Designing a minibinder for a SHOCT domain-containing protein

How can a small protein grip a surface made largely of loops, where aromatic and aliphatic side chains lie among glycines, serines and positively charged lysines? Covering the greasy groups is generally favorable, but any polar group buried with them needs a partner to replace the water it loses. This is the problem posed by our target, a SHOCT domain-containing protein from Lactobacillales.

Target sequence: MVRIYQSKLYHQPAYLDLLINIANSVIGDNEILYVALKGTFKEFLFCTDKNVYIVKQGYMTGHTFGNGIFSMPYKNITNAEVNYGFLGSGYFEISAGGMQNTRKSYWSNDPDKSAAKQPNSISIASKVVADSFNYAKNFILEKVNETHMPVNTVSTISPADEILKYKKLLDEGIITDEEFILKKKELLRL

Starting binder, 63 residues: PISMSFMGKDGKIKTLYFTKENADQVVDEFLDEEGIGPDYYPDIEFIRAAVKAAVEDYEEENN

In silico complex, binder last:
């Protein structure tokens, strides 16, 4: 079961139980869930401390049996995009190195190119959903940016996760007990 | 009731409130008020599919 700290989980309240059940079916207990959102057609986005997941279900996405599952570690993501405006088909899309963003066609004419059918895209039909996915886009891009930073400039991750990193350095003999104790106090603001 | 927020021609957000029973009428009234005609046919189809999906989701969550 994925780890959830409800005060830190960004989600749609109307779908919380559904989102948690799906997240637990695809995400292991070594990840922390921070974002859980539903798109237009049985299309689900999960952002953890390590990966982005898109899960597709049902006939509108081409998954009558089982789930379509897309997953990507943040280090492999090059971009996240939300497109929404007057009457246009809106979407959320994840890009990786070498991938081209395809222009989403109207779903009735080429259903294989609609966002609902693409493993890396989620359909957006309303402003409230677009706003939620803009939050997720910003979260993802910040996580992507963190993969390019030196370790000692990444200050937004959990103090507990930072302490574990320094504990490993202590155990490997890279830092002293005194250095570890000082850093632990700093991270816990003691 | 179910609600969905759409962007109108003036760029302002319009919130629709509907039930399973009146969803088609509420969408029709929105399109008429916005002056949305055949030039927007592909977008109309998407909006109708999205409203239908919202009704189905509401029924699944509340049954």
């Amino acid at each position: 079961m994925v780890r959830i700290y409800q005060s830190k989980l960004y989600h749609q309240p109307a779908y919380l139980d559904l989102l948690i059940n799906i997240a637990n079916s695809v995400i292991g207990d070594n990840e922390i869930l921070y974002v859980a959102l539903k798109g237009t057609f049985k299309e689900f986005l999960f952002c953890t401390d390590k990966n982005v997941y898109i899960v597709k279900q049902g006939y509108m996405t081409g998954h009558t049996f089982g789930n379509g599952i897309f997953s990507m570690p943040y280090k492999n993501i090059t971009n996240a995009e939300v497109n929404y405006g007057f009457l246009g088909s809106g979407y959320f899309e994840i890009s990786a190195g070498g991938m081209q963003n395809t222009r989403k066609s109207y779903w009735s004419n080429d259903p294989d190119k609609s966002a609902a059918k693409q493993p890396n895209s989620i359909s957006i039909a309303s402003k409230v959903v677009a706003d939620s996915f803009n939050y997720a886009k910003n979260f993802i891009l910040e996580k992507v940016n963190e993969t390019h930073m030196p370790v000692n400039t990444v200050s937004t991750i959990s103090p507990a996760d930072e302490i574990l990193k320094y504990k490993k350095l202590l155990d490997e003999g890279i830092i002293t007990d005194e250095e570890f104790i000082l850093k632990k106090k700093e991270l816990l603001r003691l | 009731p179910i609600s969905m927020s759409f962007m109108g021609k003036d760029g302002k957000i319009k919130t629709l409130y509907f039930t399973k029973e009146n969803a088609d009428q509420v969408v029709d009234e929105f399109l008429d008020e916005e002056g949305i005609g055949p030039d927007y046919y592909p977008d109309i189809e998407f909006i109708r599919a999205a409203v239908k999906a919202a009704v189905e989701d509401y029924e699944e969550e509340n049954n």

All structures and binding outcomes here come from computation rather than measurement. Every replacement is in the binder, and each mutant is compared with the parent sequence, meaning the best design so far.

1. Would you expect P42→E/F46→M to help this binder engage the target? No, it is predicted to hinder engagement. In the parent's second helix, P42 touches target Y106, while F46 nestles among target F41, S89, Y106, I124 and A125. The mutant cannot be placed reliably on the target. Losing the aromatic ring is a plausible cause, although the new glutamate may contribute.

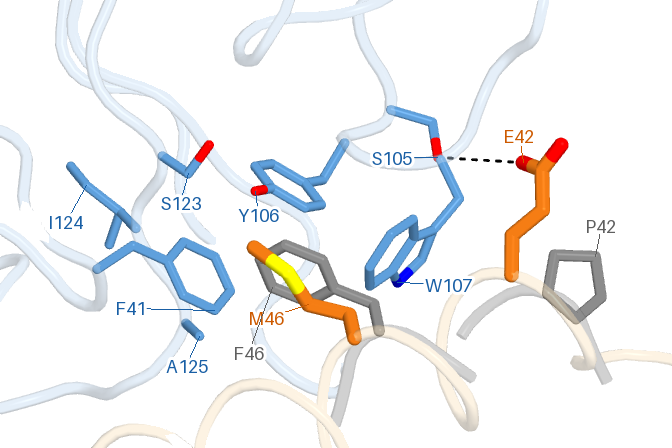
F46→M and P42→E near target F41, Y106 and A125, with old side chains gray, new ones orange and target residues blue. Throughout, dashed lines are the polar contacts of just the one model drawn; the text follows the consensus of the predictions, so the two can differ.

2. Does M4→N/F46→W give the target a stronger partner than the parent sequence? No, a weaker one is predicted. Binder M4, on the first strand, only grazes target A125 and S126, whereas F46 is well surrounded. No dependable binding arrangement emerges for the mutant. Tryptophan preserves aromatic character but may be too bulky here, though its effect cannot be separated from the asparagine's.

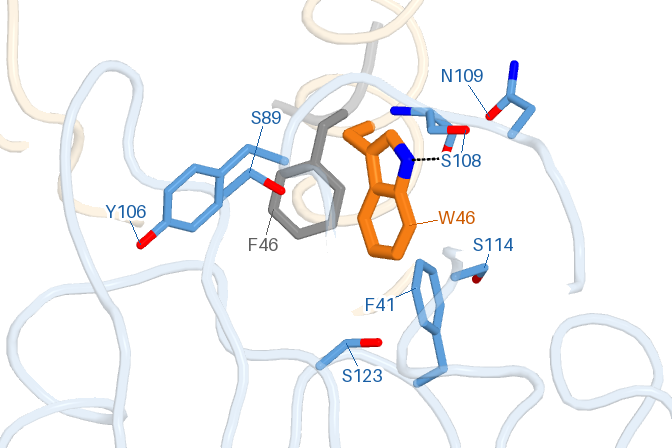
F46→W with target F41, S89, Y106 and S123.

3. Does the G8→W/F46→N mutant enhance binding to the target? No, it greatly reduces predicted binding. Binder G8 has only a glancing contact with target F86, and the mutant's position on the target is uncertain. A small polar amide is probably a poor substitute for the ring at 46, and tryptophan could also crowd the first strand.

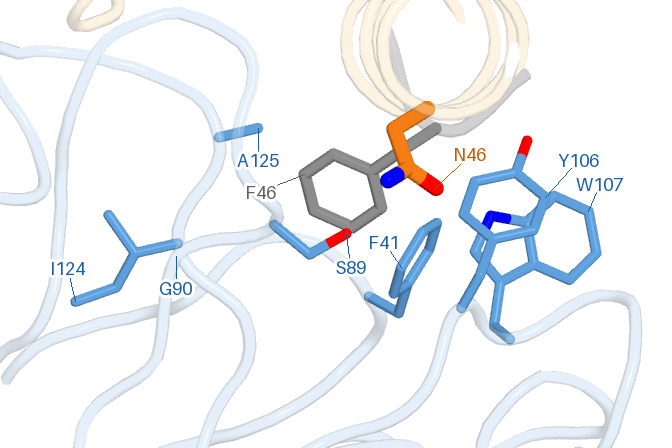
F46→N laid onto the parent's pose, with target F41, Y106, I124 and A125.

4. What happens to binding if we go with I13→K/E61→K? It is predicted to weaken. Binder I13, on the second strand, rests against target K127, and binder E61 brushes target A14 and L18. The mutant gives no trustworthy complex to inspect, but added positive charge could be unwelcome at a site already bearing lysines.

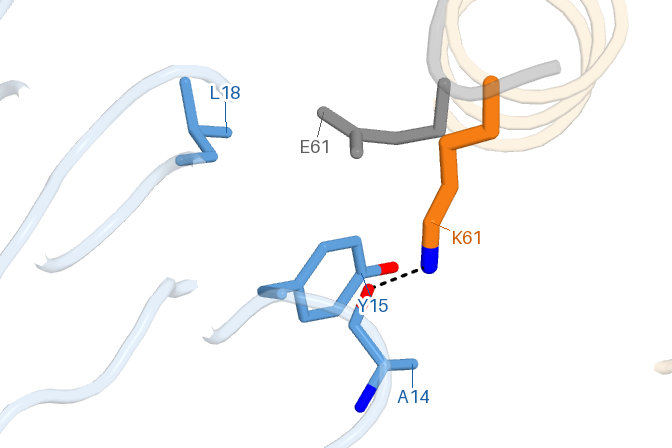
E61→K beside target A14, Y15 and L18.

5. Would D43→N/I47→L be preferred over the parent sequence for engaging the target? Yes, it is predicted to bind far better, and both replacements are carried forward. Both original residues, in the second helix, lean on target L87. N43 keeps that contact, reaches target W107 and forms a hydrogen bond with target S89, while L47 only skims L87. Binder F30 also takes over from binder Y40 against L87. A neutral amide may suit this partly greasy loop better than a carboxylate, which is costly to bury, but neither replacement is tested alone.

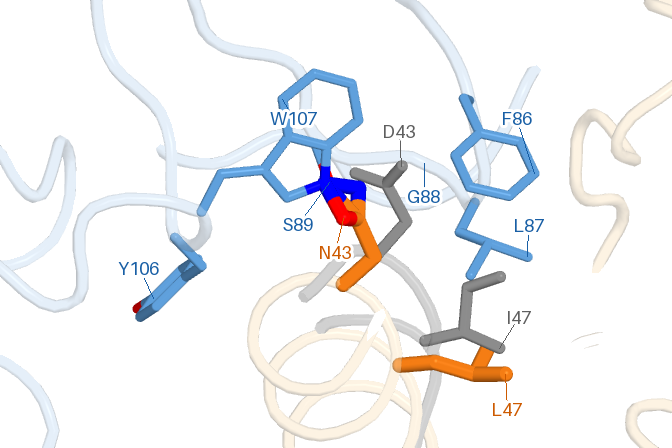
D43→N and I47→L with target L87, S89 and W107.

6. Would you expect D39→E/E61→L to help this binder engage the target? Yes, the prediction is that it helps, and this mutant becomes the parent. Binder loop position 39 makes no lasting target contact with either side chain. At 61, glutamate lies against target Y15 and L18, and leucine against Y15 alone. Binder F46 also picks up target I124. A nonpolar neighbor may suit the tyrosine ring, though the contacts do not settle which replacement matters.

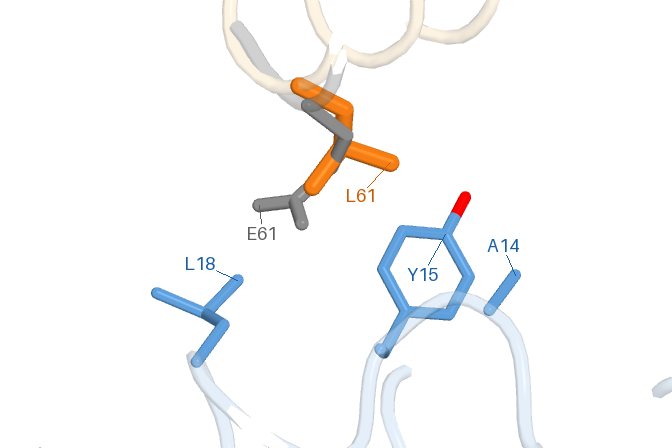
E61→L beside target A14, Y15 and L18.

7. Does M7→P/F46→I give the target a stronger partner than the parent sequence? No, the modelled partner is weaker. Binder F46 spans target F41, G88, S89, S123, I124 and A125, but isoleucine reaches only S89. Proline at 7 retains target Y84 and G85 and the backbone hydrogen bond with L87, yet loses F86. Nearby, binder residues 4 to 6 find new contacts, while binder K9 and I13 lose theirs. The shorter side chains probably leave too much of the site uncovered.

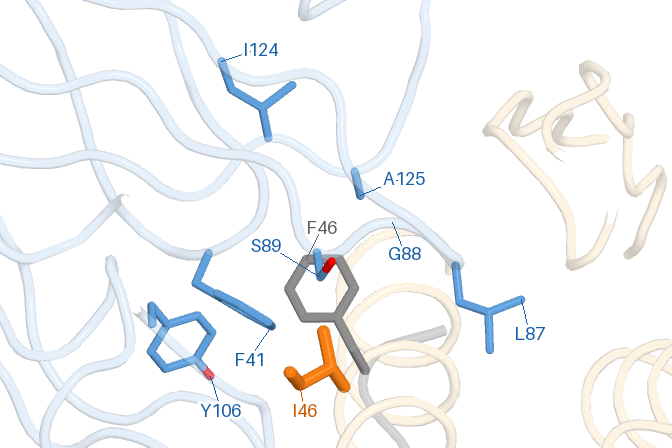
F46→I with target F41, S89, I124 and A125.

8. Does the P42→F/A50→Y mutant enhance binding? No, computed binding falls sharply. In this parent, P42 has no persistent target contact, and A50 sits just within reach of target T40, F41 and A125. The mutant has no convincing placement. Light contact need not mean spare room, and a tyrosine at 50 may wedge the helix away from the target.

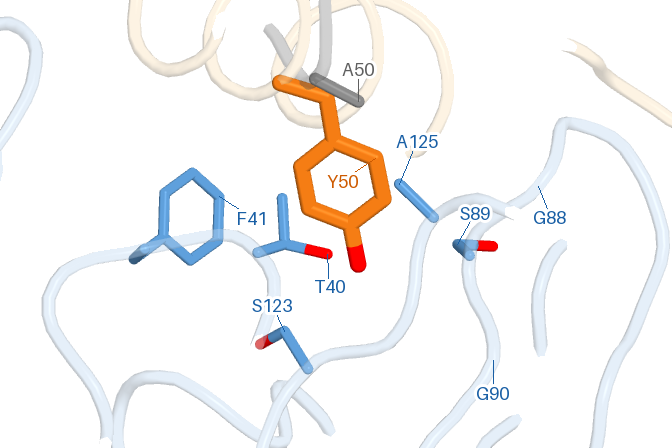
A50→Y with target T40, F41 and A125.

9. What happens to binding with M7→S/L61→N? It is predicted to get much weaker. Serine at 7 keeps the backbone hydrogen bond with target L87 and makes one to target Y84, but methionine's packing against target Y84, G85 and F86 disappears. Where leucine at 61 rests on target Y15, asparagine only brushes A14 and Y15. Hydrogen bonds apparently do not make up for the lost nonpolar contact.

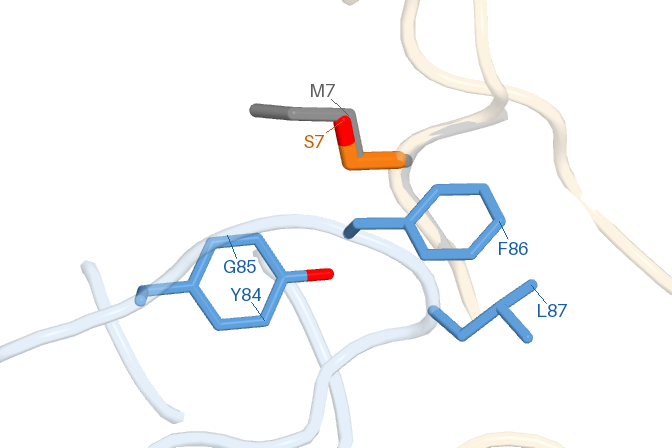
M7→S beside target Y84, G85, F86 and L87.

10. Would N43→L/D57→Y be preferred over the parent sequence? No, the parent is expected to bind far better. Its N43 touches target F86 and L87 and hydrogen-bonds to target S89, while its D57 forms a salt bridge with target K38. The mutant's binding geometry is unresolved, but a leucine side chain cannot hydrogen-bond and tyrosine lacks the negative charge, so either loss could be responsible.

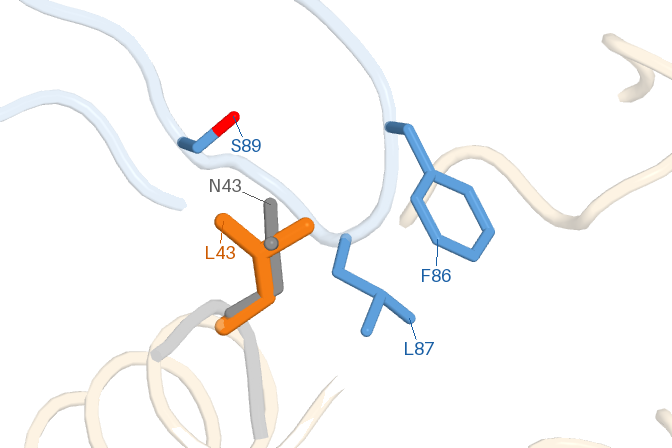
N43→L with target F86, L87 and S89.

11. Would you expect S5→P/G8→T to help this binder engage the target? No, predicted engagement seems about the same, so the parent stays. Like serine, proline at 5 is modelled with backbone hydrogen bonds to target Y84 and K127, and it adds contact with target S126, K127 and V128. Threonine at 8, like glycine, hardly meets target F86. The extra contact brings no evident net gain.

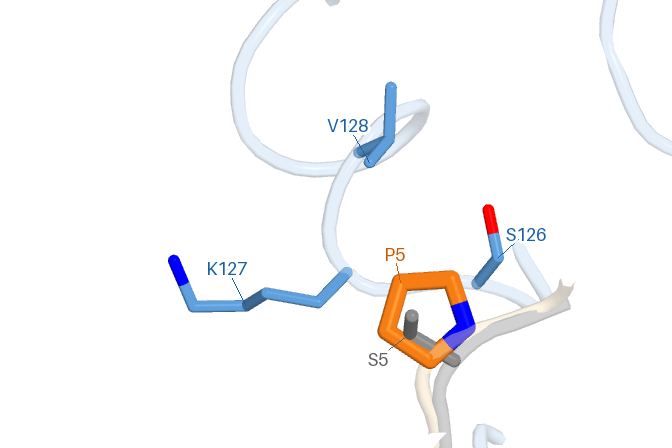
S5→P beside target S126, K127 and V128.

12. Does E45→V/A50→L give the target a stronger partner than the parent sequence? No, a far weaker one is predicted. Binder E45 has no regular partner on the target, and binder A50 lightly meets target T40, F41 and A125. The mutant cannot be positioned with confidence. As with tyrosine, a larger residue at 50 accompanies a large loss, suggesting tight clearance, although both mutants carry a second replacement.

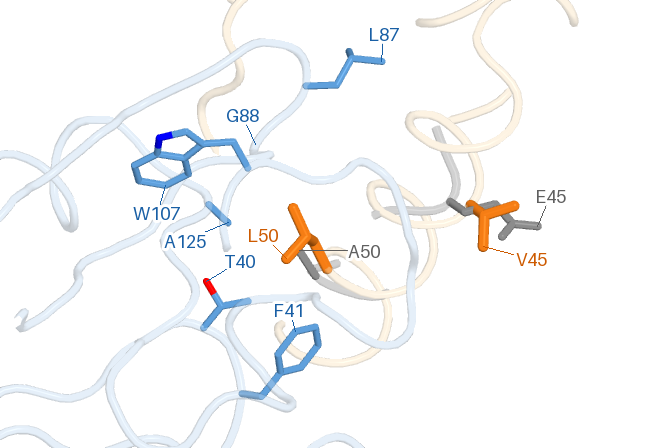
A50→L and E45→V with target T40, F41, W107 and A125.

13. Does the N43→E/D57→E mutant enhance binding? No, it strongly reduces predicted binding. Glutamate at 43 still touches target F86 and L87 but lacks the hydrogen bond to target S89. Glutamate at 57 keeps the salt bridge with target K38 and gains packing and a hydrogen bond with target Y15, which binder L61 no longer contacts. Returning a charge to 43 seems the likelier problem, consistent with the earlier aspartate, but the change around Y15 may count too.

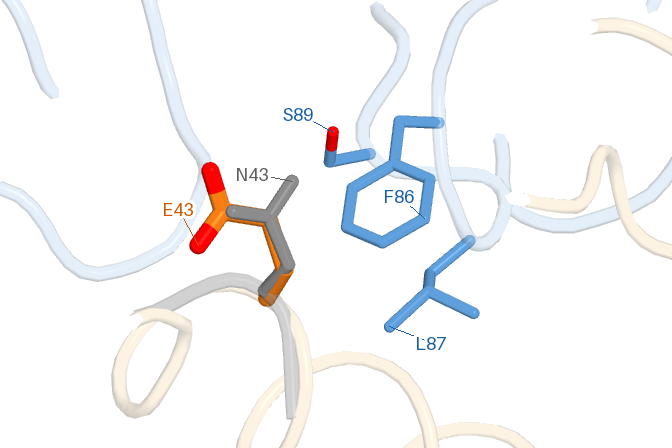
N43→E with target F86, L87 and S89.

14. What happens to binding if we go with F6→I/G8→I? It is predicted to improve, and both replacements join the parent. Binder position 6 trades contact with target A125 for target L87, while position 8 still only grazes target F86. Binder N43 gains a hydrogen bond to the backbone of that same F86. Isoleucine favors strands, so the pair may steady the first strand against the target loop, though their separate contributions are unknown.

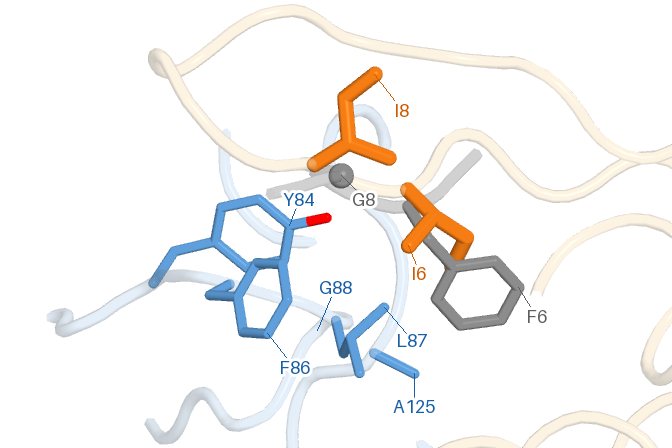
F6→I and G8→I with target F86, L87 and A125.

15. Would F46→V/K52→E be preferred over the parent sequence? No, the parent's computed binding is far better. Valine at 46 maintains none of phenylalanine's contacts with target F41, G88, S89, S123, I124 and A125. The binder shifts on the target, and its M4 leaves target S126. Position 52 has no sustained target contact with either charge, which points to the missing ring as the likelier cause.

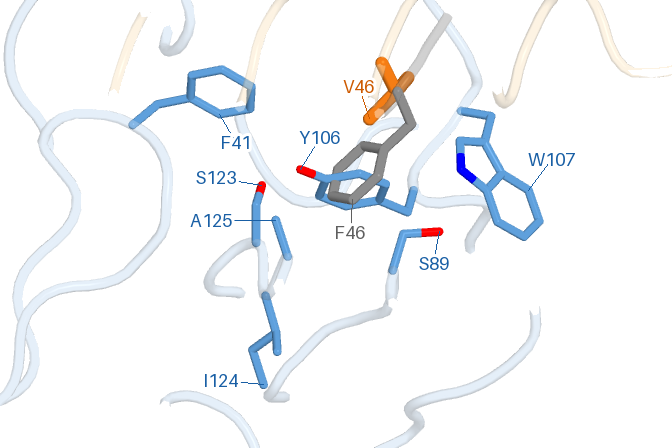
F46→V with target F41, S89, S123 and A125.

16. Would you expect M4→R/M7→L to help this binder engage the target? No, it is predicted to hinder engagement severely. Arginine at 4 keeps methionine's contact with target S126. Leucine at 7 preserves the backbone hydrogen bonds and the contacts with target Y84 and G85, but misses F86. Branching may limit its reach, and arginine may be repelled by target K127, but the small contact change does not fully explain so large a loss.

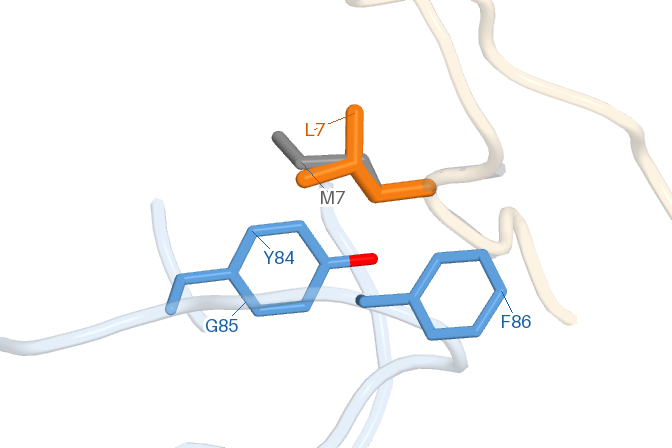
M7→L beside target Y84, G85 and F86.

The best design overall is mutant 14, which carries F6→I/G8→I/D39→E/D43→N/I47→L/E61→L. It is predicted to bind far better than the start, and its interface is modelled with confidence.

Final sequence: PISMSIMIKDGKIKTLYFTKENADQVVDEFLDEEGIGPEYYPNIEFLRAAVKAAVEDYEELNN

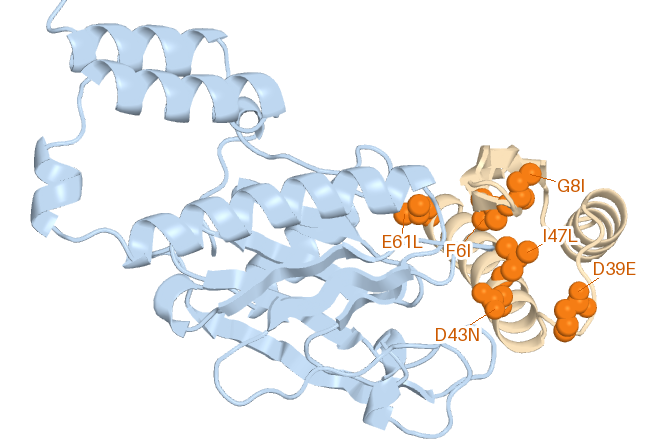
The whole final complex, with the target pale blue, the binder pale orange and side chains that differ from the start as orange spheres.

What does this target want from a binder? The predictions favor a strand and a helix that together enclose the target loop from Y84 to S89. On the strand, binder positions 5 and 7 supply backbone hydrogen bonds, and methionine is the only residue tried at 7 that reaches target F86. Isoleucines at 6 and 8 are favored as a pair.

On the helix, the predictions favor phenylalanine at 46, a neutral asparagine at 43 for target S89 (together with leucine at 47), and a small alanine at 50. Acidic residues at 57 and 60 pair with target K38 and K42, and leucine at 61 lies against target Y15.

Because replacements come in pairs, the warnings are inferences. The predictions argue against replacing binder F46 or M7, enlarging position 50, putting an acidic or purely nonpolar side chain at 43, and adding positive charge near the target's lysines.